A minibinder against a cupin domain, step by step

The starting design is a 65-residue minibinder that meets its target, a cupin type-1 domain-containing protein from an Acidobacteriota bacterium, with two helices and nearby loops.

Target sequence: MRRTILGLVMVLLTLSQAPTFSQTANPALATDVTAAEIQAVLKNIGGGTDQQIKVVGMAQYNVGVGILHRNATKSGGPVVAINHERVSEVYYVVSGSGTLITGGTVTGVKPLPPDGYLVKVAVGPSNSGVFAQPAQSRKVSAGDMVVIPPGVYHGFTDFPDHIDYVSVRVDPDRLLPSGHVHEVLAKR

Starting design: SDDVEDLLELFMEQFQEAIAKGSADQLEQLMDFLRMIFGNDGKGDEDEEYQELMQMMREYLEFEQ

Modelled complex:
């Protein structure tokens, strides 16, 4: 009995020295995402719409900065909704416009592929579906910002011409790849 | 993966609905969203079902215009 208790205490003491998680201290210097870097990624967006430019690792969360491009579409049917379970986003519209829905009820909910680019690189664990009862709907255009909390469904009904927007991603779980730099920029 | 196939099946259903309604605008919205999910790192290029769906949607849109 007492030998078993002593052996258990020794094991608990070794386990109580939890491994140091790999988060380094906060960076000592700022990280820029310049207009030229944004434009270089936009020019090379290819067949995609969401390109994570950089992910900055910090002690308590990571911060991602991405650029998105969407081509013109017209309103024509059910609006697809997406949410991010833990990551919040701050949109800043660089050019163009779109009609944005935020909040409301969503049907047909399916998770995004957990091994896909969006989940692993850009926005973390996410879900998609179709808006049933949108809560807010309004046009956003160049110069506008939108703060989208975790769990809030959002989607665009249409883009009259195009939209380019920055999304700043706050990643409290630090799942996004710290030190990520878009390949177009890393080639330099 | 099963998650990728489930999501593509959902969008295939919406694609068929859009064709039944004759809604080119809904198809453009679906293509925009599929590119957002699968198009960002080129790994969608290796998914035969995704590539076939995108090609069918492009061809339908070209035909309808």
């Amino acid at each position: 009995m007492r030998r078993t208790i002593l052996g258990l205490v020794m094991v608990l003491l070794t386990l109580s020295q939890a491994p140091t998680f790999s988060q380094t201290a906060n960076p000592a210097l700022a990280t820029d995402v310049t207009a030229a870097e944004i434009q270089a990624v936009l020019k090379n967006i290819g067949g995609g719409t969401d390109q994570q430019i950089k992910v900055v690792g910090m002690a308590q969360y990571n911060v991602g900065v991405g650029i998105l491009h969407r081509n013109a579409t017209k309103s024509g049917g059910p609006v697809v909704a997406i949410n991010h379970e833990r990551v919040s986003e701050v949109y800043y519209v660089v050019s163009g416009s779109g009609t944005l829905i935020t909040g409301g009820t969503v049907t047909g909910v399916k998770p995004l592929p957990p091994d896909g680019y969006l989940v692993k690189v850009a926005v973390g664990p996410s879900n998609s579906g179709v808006f049933a009862q949108p809560a807010q709907s309004r046009k956003v255009s160049a110069g506008d910002m939108v703060v989208i909390p975790p769990g809030v469904y959002h989607g665009f009904t249409d883009f009259p011409d195009h939209i380019d927007y920055v999304s700043v991603r706050v990643d409290p779980d630090r799942l996004l790849p710290s030190g990520h730099v878009h390949e177009v920029l890393a080639k330099r | 993966s099963d998650d990728v196939e489930d999501l593509l099946e959902l969008f295939m259903e919406q694609f068929q609905e859009a064709i039944a309604k004759g809604s080119a605008d809904q198809l453009e919205q679906l293509m925009d969203f599929l590119r957002m999910i699968f198009g960002n790192d080129g790994k969608g290029d290796e998914d035969e079902e995704y590539q076939e769906l995108m090609q069918m949607m492009r061809e339908y849109l070209e035909f309808e215009q």

The binder's first helix lies against the target's Pro113, Pro114 and Val80. Its second helix runs from the target's Lys74 past Arg70 to Leu112, and the following loop reaches the target's Thr49, Asp50 and Tyr117. All structures and binding effects here are computed, and none is an experimental measurement. Each step changes the reference, meaning the best design so far, and is compared with it.

1. What comes of glutamine in place of Glu5, in the first helix? Predicted binding is about the same, so the reference stays. Neither side chain keeps in contact with the target, which may be why removing the charge matters little. The binder's Phe11 loses its contact with the target's Val80, at no evident cost.

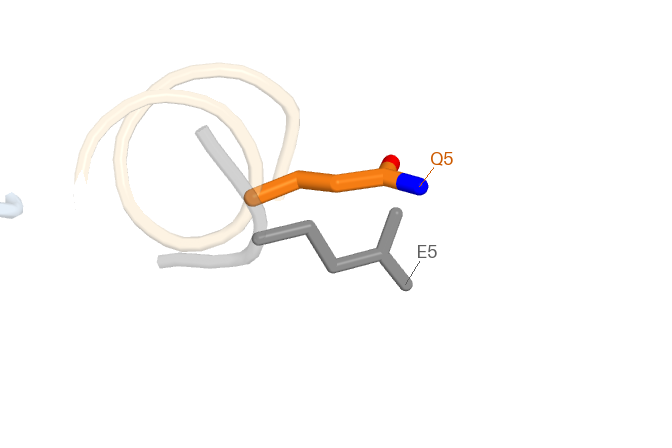
Glutamine in place of Glu5, with the old side chain gray and the new one orange; target residues, blue in these close-ups, are too distant to be drawn here. In every panel, a dashed line is a polar contact in that particular model; the description keeps to bonds found in a majority of the models.

2. How does the design fare with alanine in place of Phe11 and phenylalanine in place of Arg35, one in each helix? It is a far poorer predicted binder and cannot be placed reliably on the target. Phe11 rests on the target's Val80 in the reference, while Arg35 only grazes Gly47, Gly48, Thr49 and Asn71. Losing a large nonpolar side chain could hurt, as could putting one beside polar loops.

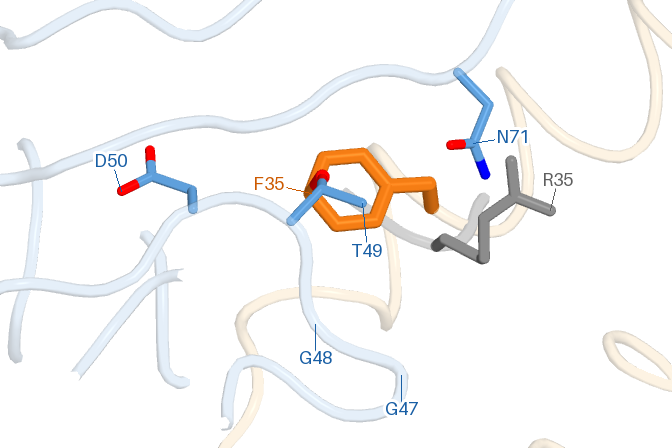
Phenylalanine in place of Arg35, with the target's Gly47, Gly48, Thr49, Asp50 and Asn71.

3. What about glutamate in place of Leu7, in the first helix, with isoleucine in place of Asp32, in the second? This pair gives a much poorer predicted binder, with no dependable placement. The first change puts a charge where leucine meets the target's nonpolar Pro113. The second removes the acid that forms a salt bridge with the target's Arg70. Either mismatch might be enough.

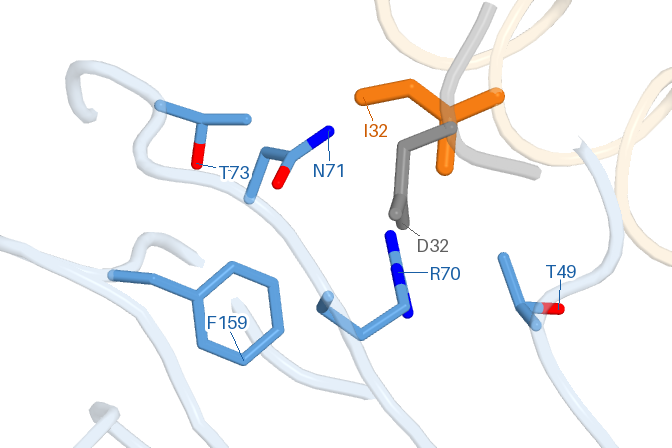
Isoleucine in place of Asp32, near the target's Thr49, Arg70, Asn71 and Thr73.

4. Does arginine in place of Phe33 suit the second helix? The variant is a poorer predicted binder, and its position on the target is uncertain. Phenylalanine lies against the target's Val80 and Ser128. A long, positive side chain probably fits badly beside that valine and near the target's own Arg70.

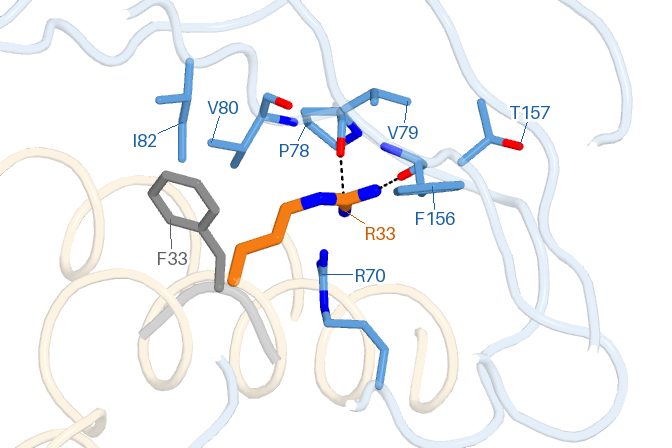
Arginine in place of Phe33, with target residues including Arg70, Val79, Val80 and Ile82.

5. What follows from alanine in place of Val4, in the first helix, and glutamine in place of Met36, in the second? The result is a better predicted binder and becomes the reference. Alanine keeps valine's contact with the target's Pro113. Where methionine only brushes the target, glutamine lies along its Arg70 and hydrogen-bonds to it. The binder's Phe38 also reaches Pro113, though Gln29 loses a bond to the target's Lys74 backbone. The bond to Arg70 plausibly helps, but the two changes share the result.

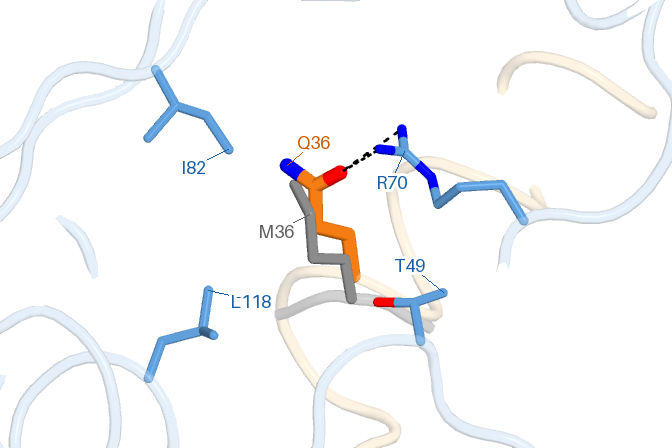
Glutamine in place of Met36, with the target's Thr49, Arg70, Ile82 and Leu118.

6. How much do threonine in place of Ser1, at the chain's start, and glutamate in place of Asp32 matter? Together they make a far poorer predicted binder, with no trustworthy arrangement on the target. Ser1 hardly meets the target's Pro113 and Asp115, whereas Asp32 pairs with its Arg70. Glutamate keeps the charge but is longer, so geometry may matter, although the threonine cannot be ruled out.

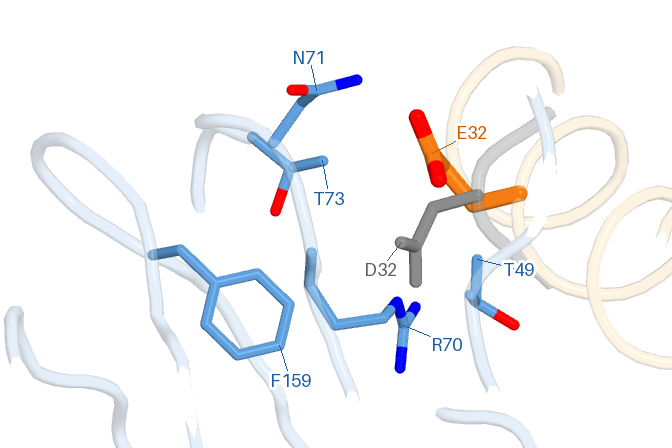
Glutamate in place of Asp32, near the target's Arg70, Asn71, Thr73 and Phe159.

7. What happens with glutamine in place of Glu28, in the second helix? A much poorer predicted binder results, and its placement is unreliable. Glu28 makes only glancing contact with the target's Thr73, so the contacts do not explain why losing this charge costs so much.

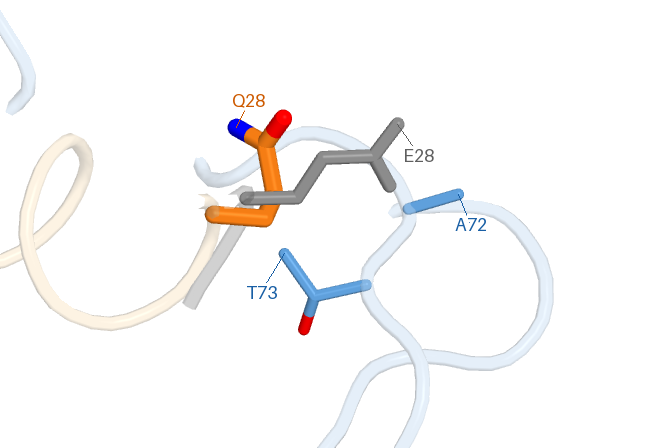
Glutamine in place of Glu28, beside the target's Ala72 and Thr73.

8. And if the second helix takes asparagine in place of Gln36 and valine in place of Ile37? The design is a poorer predicted binder. Asparagine bonds to the target's Thr49 instead of Arg70, and valine only skims the target's Leu112, where isoleucine sits firmly. The binder's Gln29 also trades a backbone partner, the target's Gly77, for Lys74. Each new side chain is one carbon shorter, which suggests that reach matters at one or both positions.

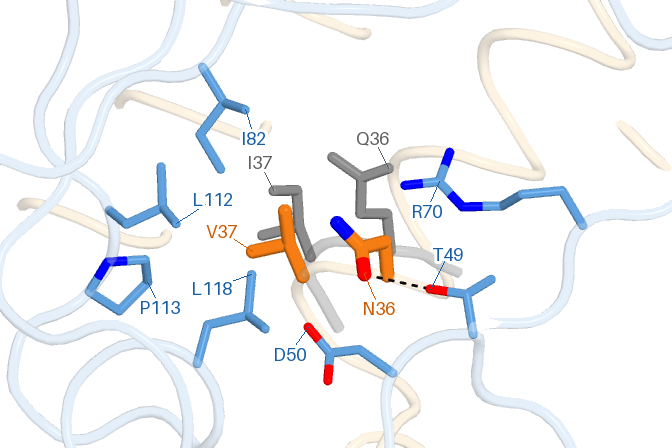
Asparagine in place of Gln36 and valine in place of Ile37, with target residues including Thr49, Arg70, Ile82 and Leu112.

9. Where do glutamine in place of Asp6, in the first helix, and lysine in place of Phe38, in the second, leave the design? It is a far poorer predicted binder, without a convincing position on the target. Asp6 has no lasting target contact, but Phe38 rests on the target's Pro113. Aromatic rings pair well with proline, so the lysine is the likelier cause, though it is not tested alone.

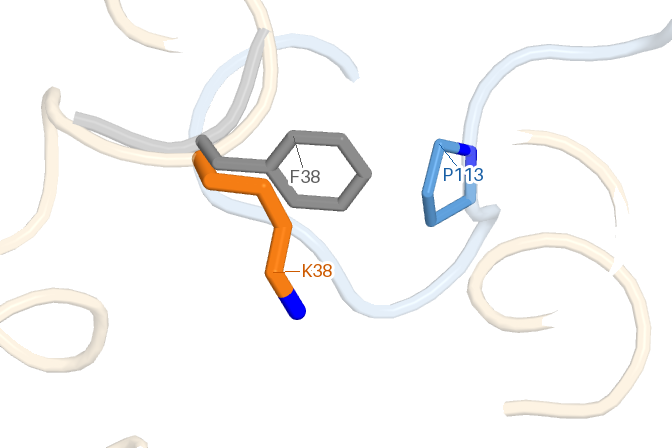
Lysine in place of Phe38, beside the target's Pro113.

10. What does tyrosine in place of Asn40 do in the loop after the second helix? It makes a much poorer predicted binder that cannot be positioned with confidence. Asparagine hydrogen-bonds to the target's backbone at Thr49 and Asp50 and nestles against its Asp50 and Tyr117. A bulky ring probably cannot reproduce the bonds of that compact amide.

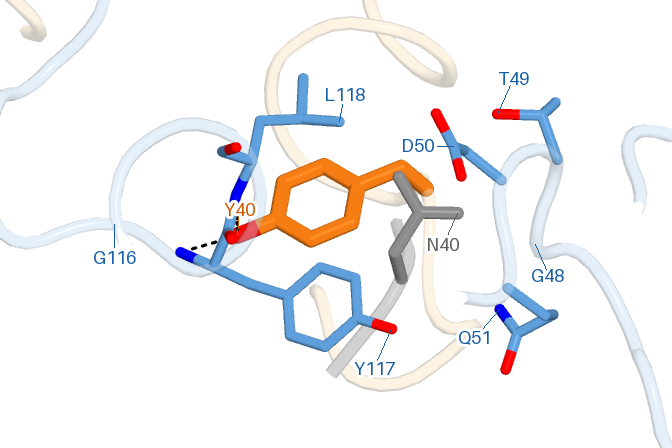
Tyrosine in place of Asn40, with target residues including Thr49, Asp50, Gln51 and Tyr117.

11. How does leucine in place of Gln14 work out in the first helix? This design is a better predicted binder and takes over as the reference. Glutamine has no steady partner on the target, while leucine settles against its Pro78 and Val130, probably gaining by covering nonpolar surface. The second helix adds contacts too, from Asp32 to the target's Thr73, from Phe33 to its Val79 and from Ile37 to its Ile82.

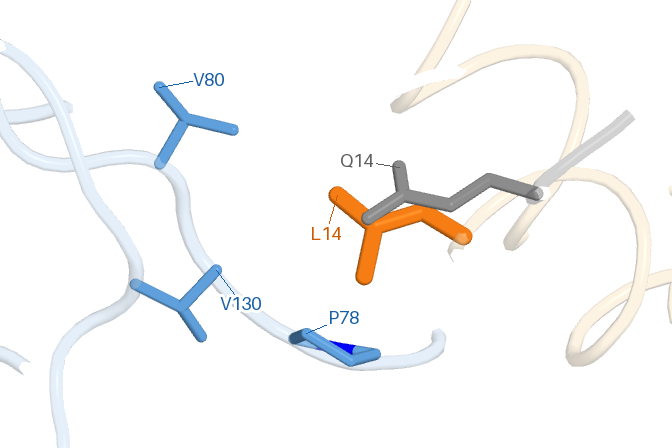
Leucine in place of Gln14, with the target's Pro78, Val80 and Val130.

12. What is the effect of asparagine in place of Ser23, between the helices, with threonine in place of Phe33? The pair yields a better predicted binder, and both changes enter the reference. Asparagine lightly touches the target's Gly76, as serine does, and also Gly77. Threonine keeps the contact with the target's Val80 but gives up Val79, and the binder's Asp32 shifts from the target's Thr73 to lie against Arg70. Position 33 evidently needs no ring, but the contacts do not clearly account for the gain.

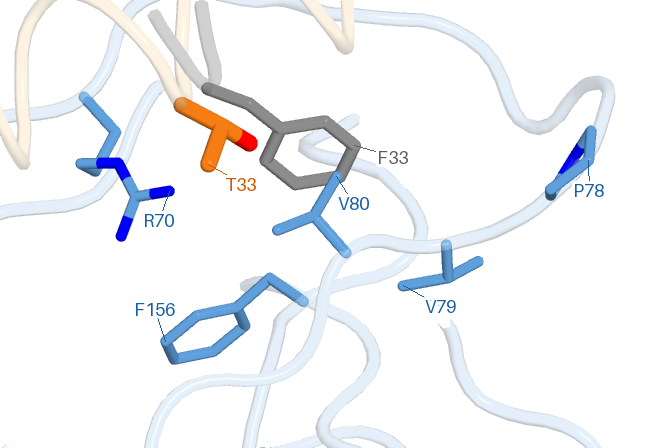
Threonine in place of Phe33, with the target's Arg70, Pro78, Val79, Val80 and Phe156.

13. How do serine in place of Asp32 and lysine in place of Ile37 affect the second helix? The outcome is a far poorer predicted binder whose placement is in doubt. Serine cannot supply aspartate's salt bridge to the target's Arg70, and lysine brings a charge where isoleucine meets the target's nonpolar Ile82 and Leu112. Both could contribute.

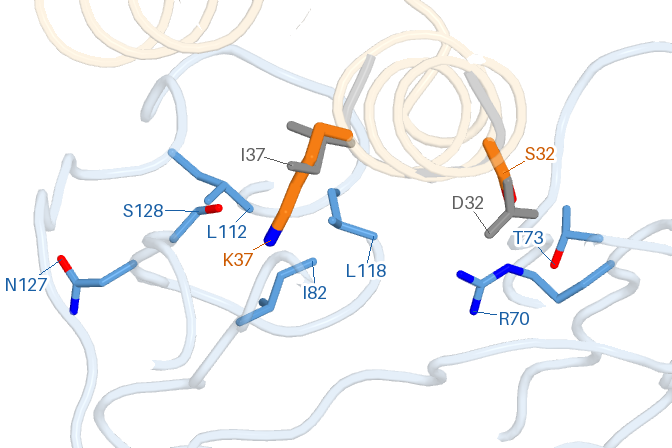
Serine in place of Asp32 and lysine in place of Ile37, laid onto the earlier design's pose, with target residues including Arg70, Ile82 and Leu112.

14. What does arginine in place of Phe11 bring to the first helix? The variant is a much poorer predicted binder. Arginine still lies on the target's Val80 and adds a hydrogen bond to its Ser128, and other hydrogen bonds appear elsewhere. However, the binder's Leu7 and Ile37 both lose the target's Leu112, and Leu14 loses its Val130. The polar gains apparently fail to repay the disturbed nonpolar packing.

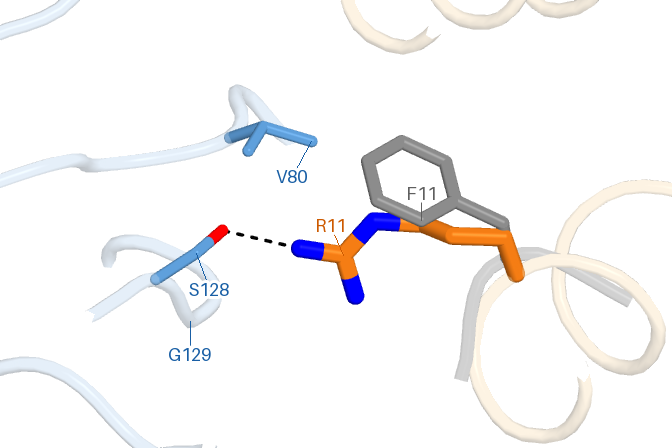
Arginine in place of Phe11, with the target's Val80, Ser128 and Gly129.

15. What about methionine in place of Leu10, also in the first helix? It gives a better predicted binder, which becomes the reference. Leucine only grazes the target's Gly108, Gly129 and Val130, whereas methionine lies against its Lys110 and Gly129. The longer, flexible side chain seems to reach surface that branched leucine cannot.

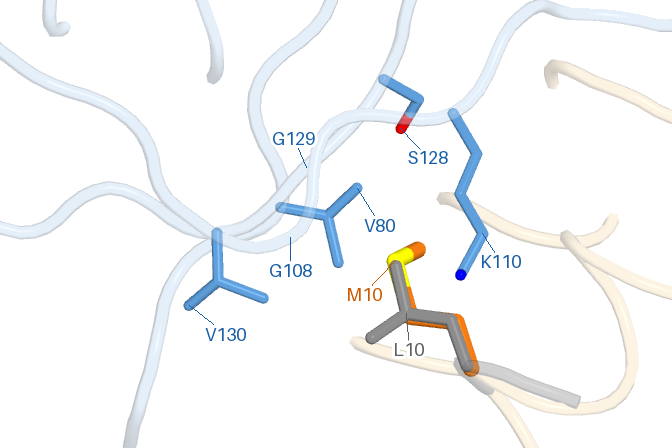
Methionine in place of Leu10, with target residues including Gly108, Lys110, Gly129 and Val130.

16. What results from glutamate in place of Asp32 and glutamine in place of Arg35, both in the second helix? The design is a poorer predicted binder. Glutamate keeps the salt bridge with the target's Arg70 and adds hydrogen bonds to its Asn71. Glutamine keeps arginine's contacts with the target's Gly47 and Thr49 and bonds to the Gly47 backbone. Meanwhile the binder's Gln29 loses the target's Ser75 and Gly76, which may offset these gains. As in step 6, glutamate's own effect is not isolated.

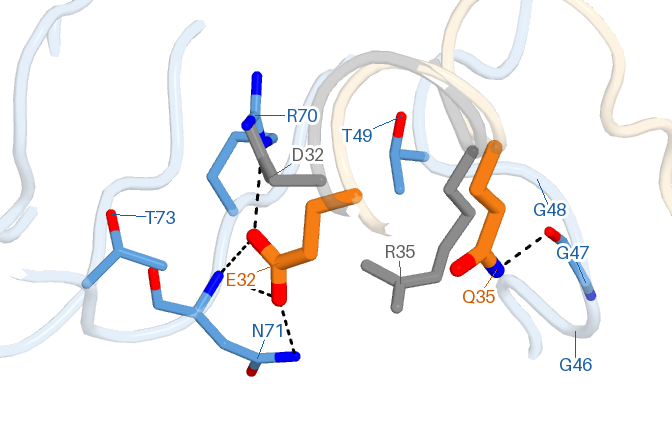
Glutamate in place of Asp32 and glutamine in place of Arg35, with target residues including Gly47, Thr49, Arg70 and Asn71.

17. How does the design respond to leucine in place of Ala4, in the first helix, and isoleucine in place of Phe38, in the second? It is a far poorer predicted binder. Leucine keeps alanine's contact with the target's Pro113, and the binder's Leu7 joins it, but isoleucine loses the contact that phenylalanine makes there. Gln29 again lets go of the target's Ser75 and Gly76. The missing ring or added bulk at position 4 could be responsible.

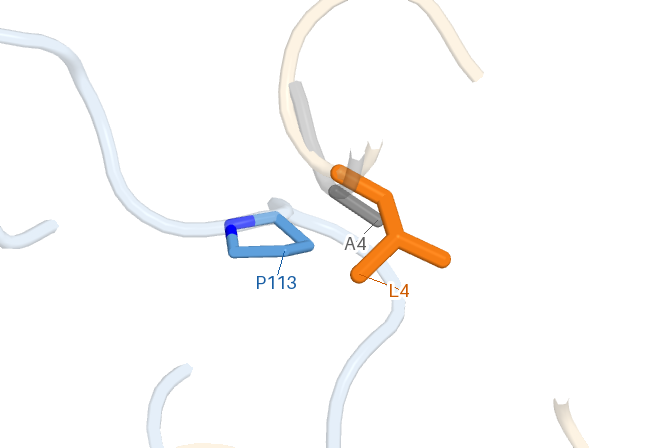
Leucine in place of Ala4, beside the target's Pro113.

The best design comes from step 15 and is a far better predicted binder than the start, with a confidently modelled interface. It carries Ala4, Met10, Leu14, Asn23, Thr33 and Gln36.

Final design: SDDAEDLLEMFMELFQEAIAKGNADQLEQLMDTLRQIFGNDGKGDEDEEYQELMQMMREYLEFEQ

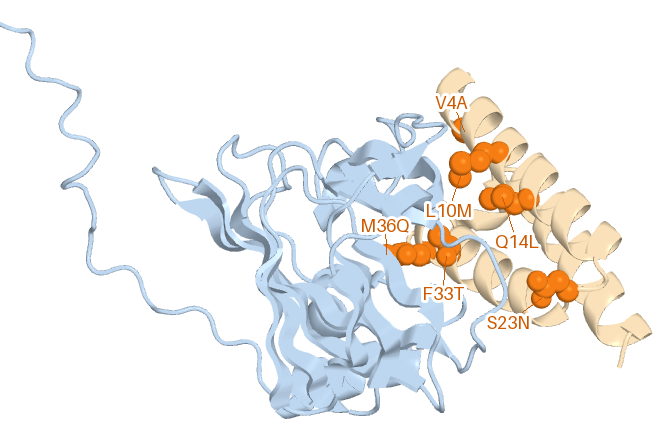
The final complex, with the target pale blue, the binder pale orange and the side chains that differ from the start as orange spheres.

The predictions favor nonpolar side chains over the target's Val80, Ile82, Leu112, Pro113 and Val130, supplied by the binder's Ala4, Leu7, Phe11, Leu14, Ile37 and Phe38, with Met10 reaching the target's Lys110 and Gly129. Leu14 and Met10 are the gains shown by single changes. Position 33 accepts a small, uncharged threonine.

On the polar side, they favor Asp32 and Gln36 facing the target's Arg70, Gln29 bonding to its backbone at Gly76, Gly77 and Thr157, and a compact Asn40 bonding to its backbone at Thr49 and Asp50. Glu28 is worth keeping, for reasons the contacts leave open.

The predictions weigh against arginine at binder positions 11 and 33 and tyrosine at 40. On the weaker evidence of paired changes, they also discourage charges at 7, 37 and 38, shortening 36 and 37, and replacing Asp32 or Arg35. Extra hydrogen bonds do not ensure a better predicted binder when existing contacts give way.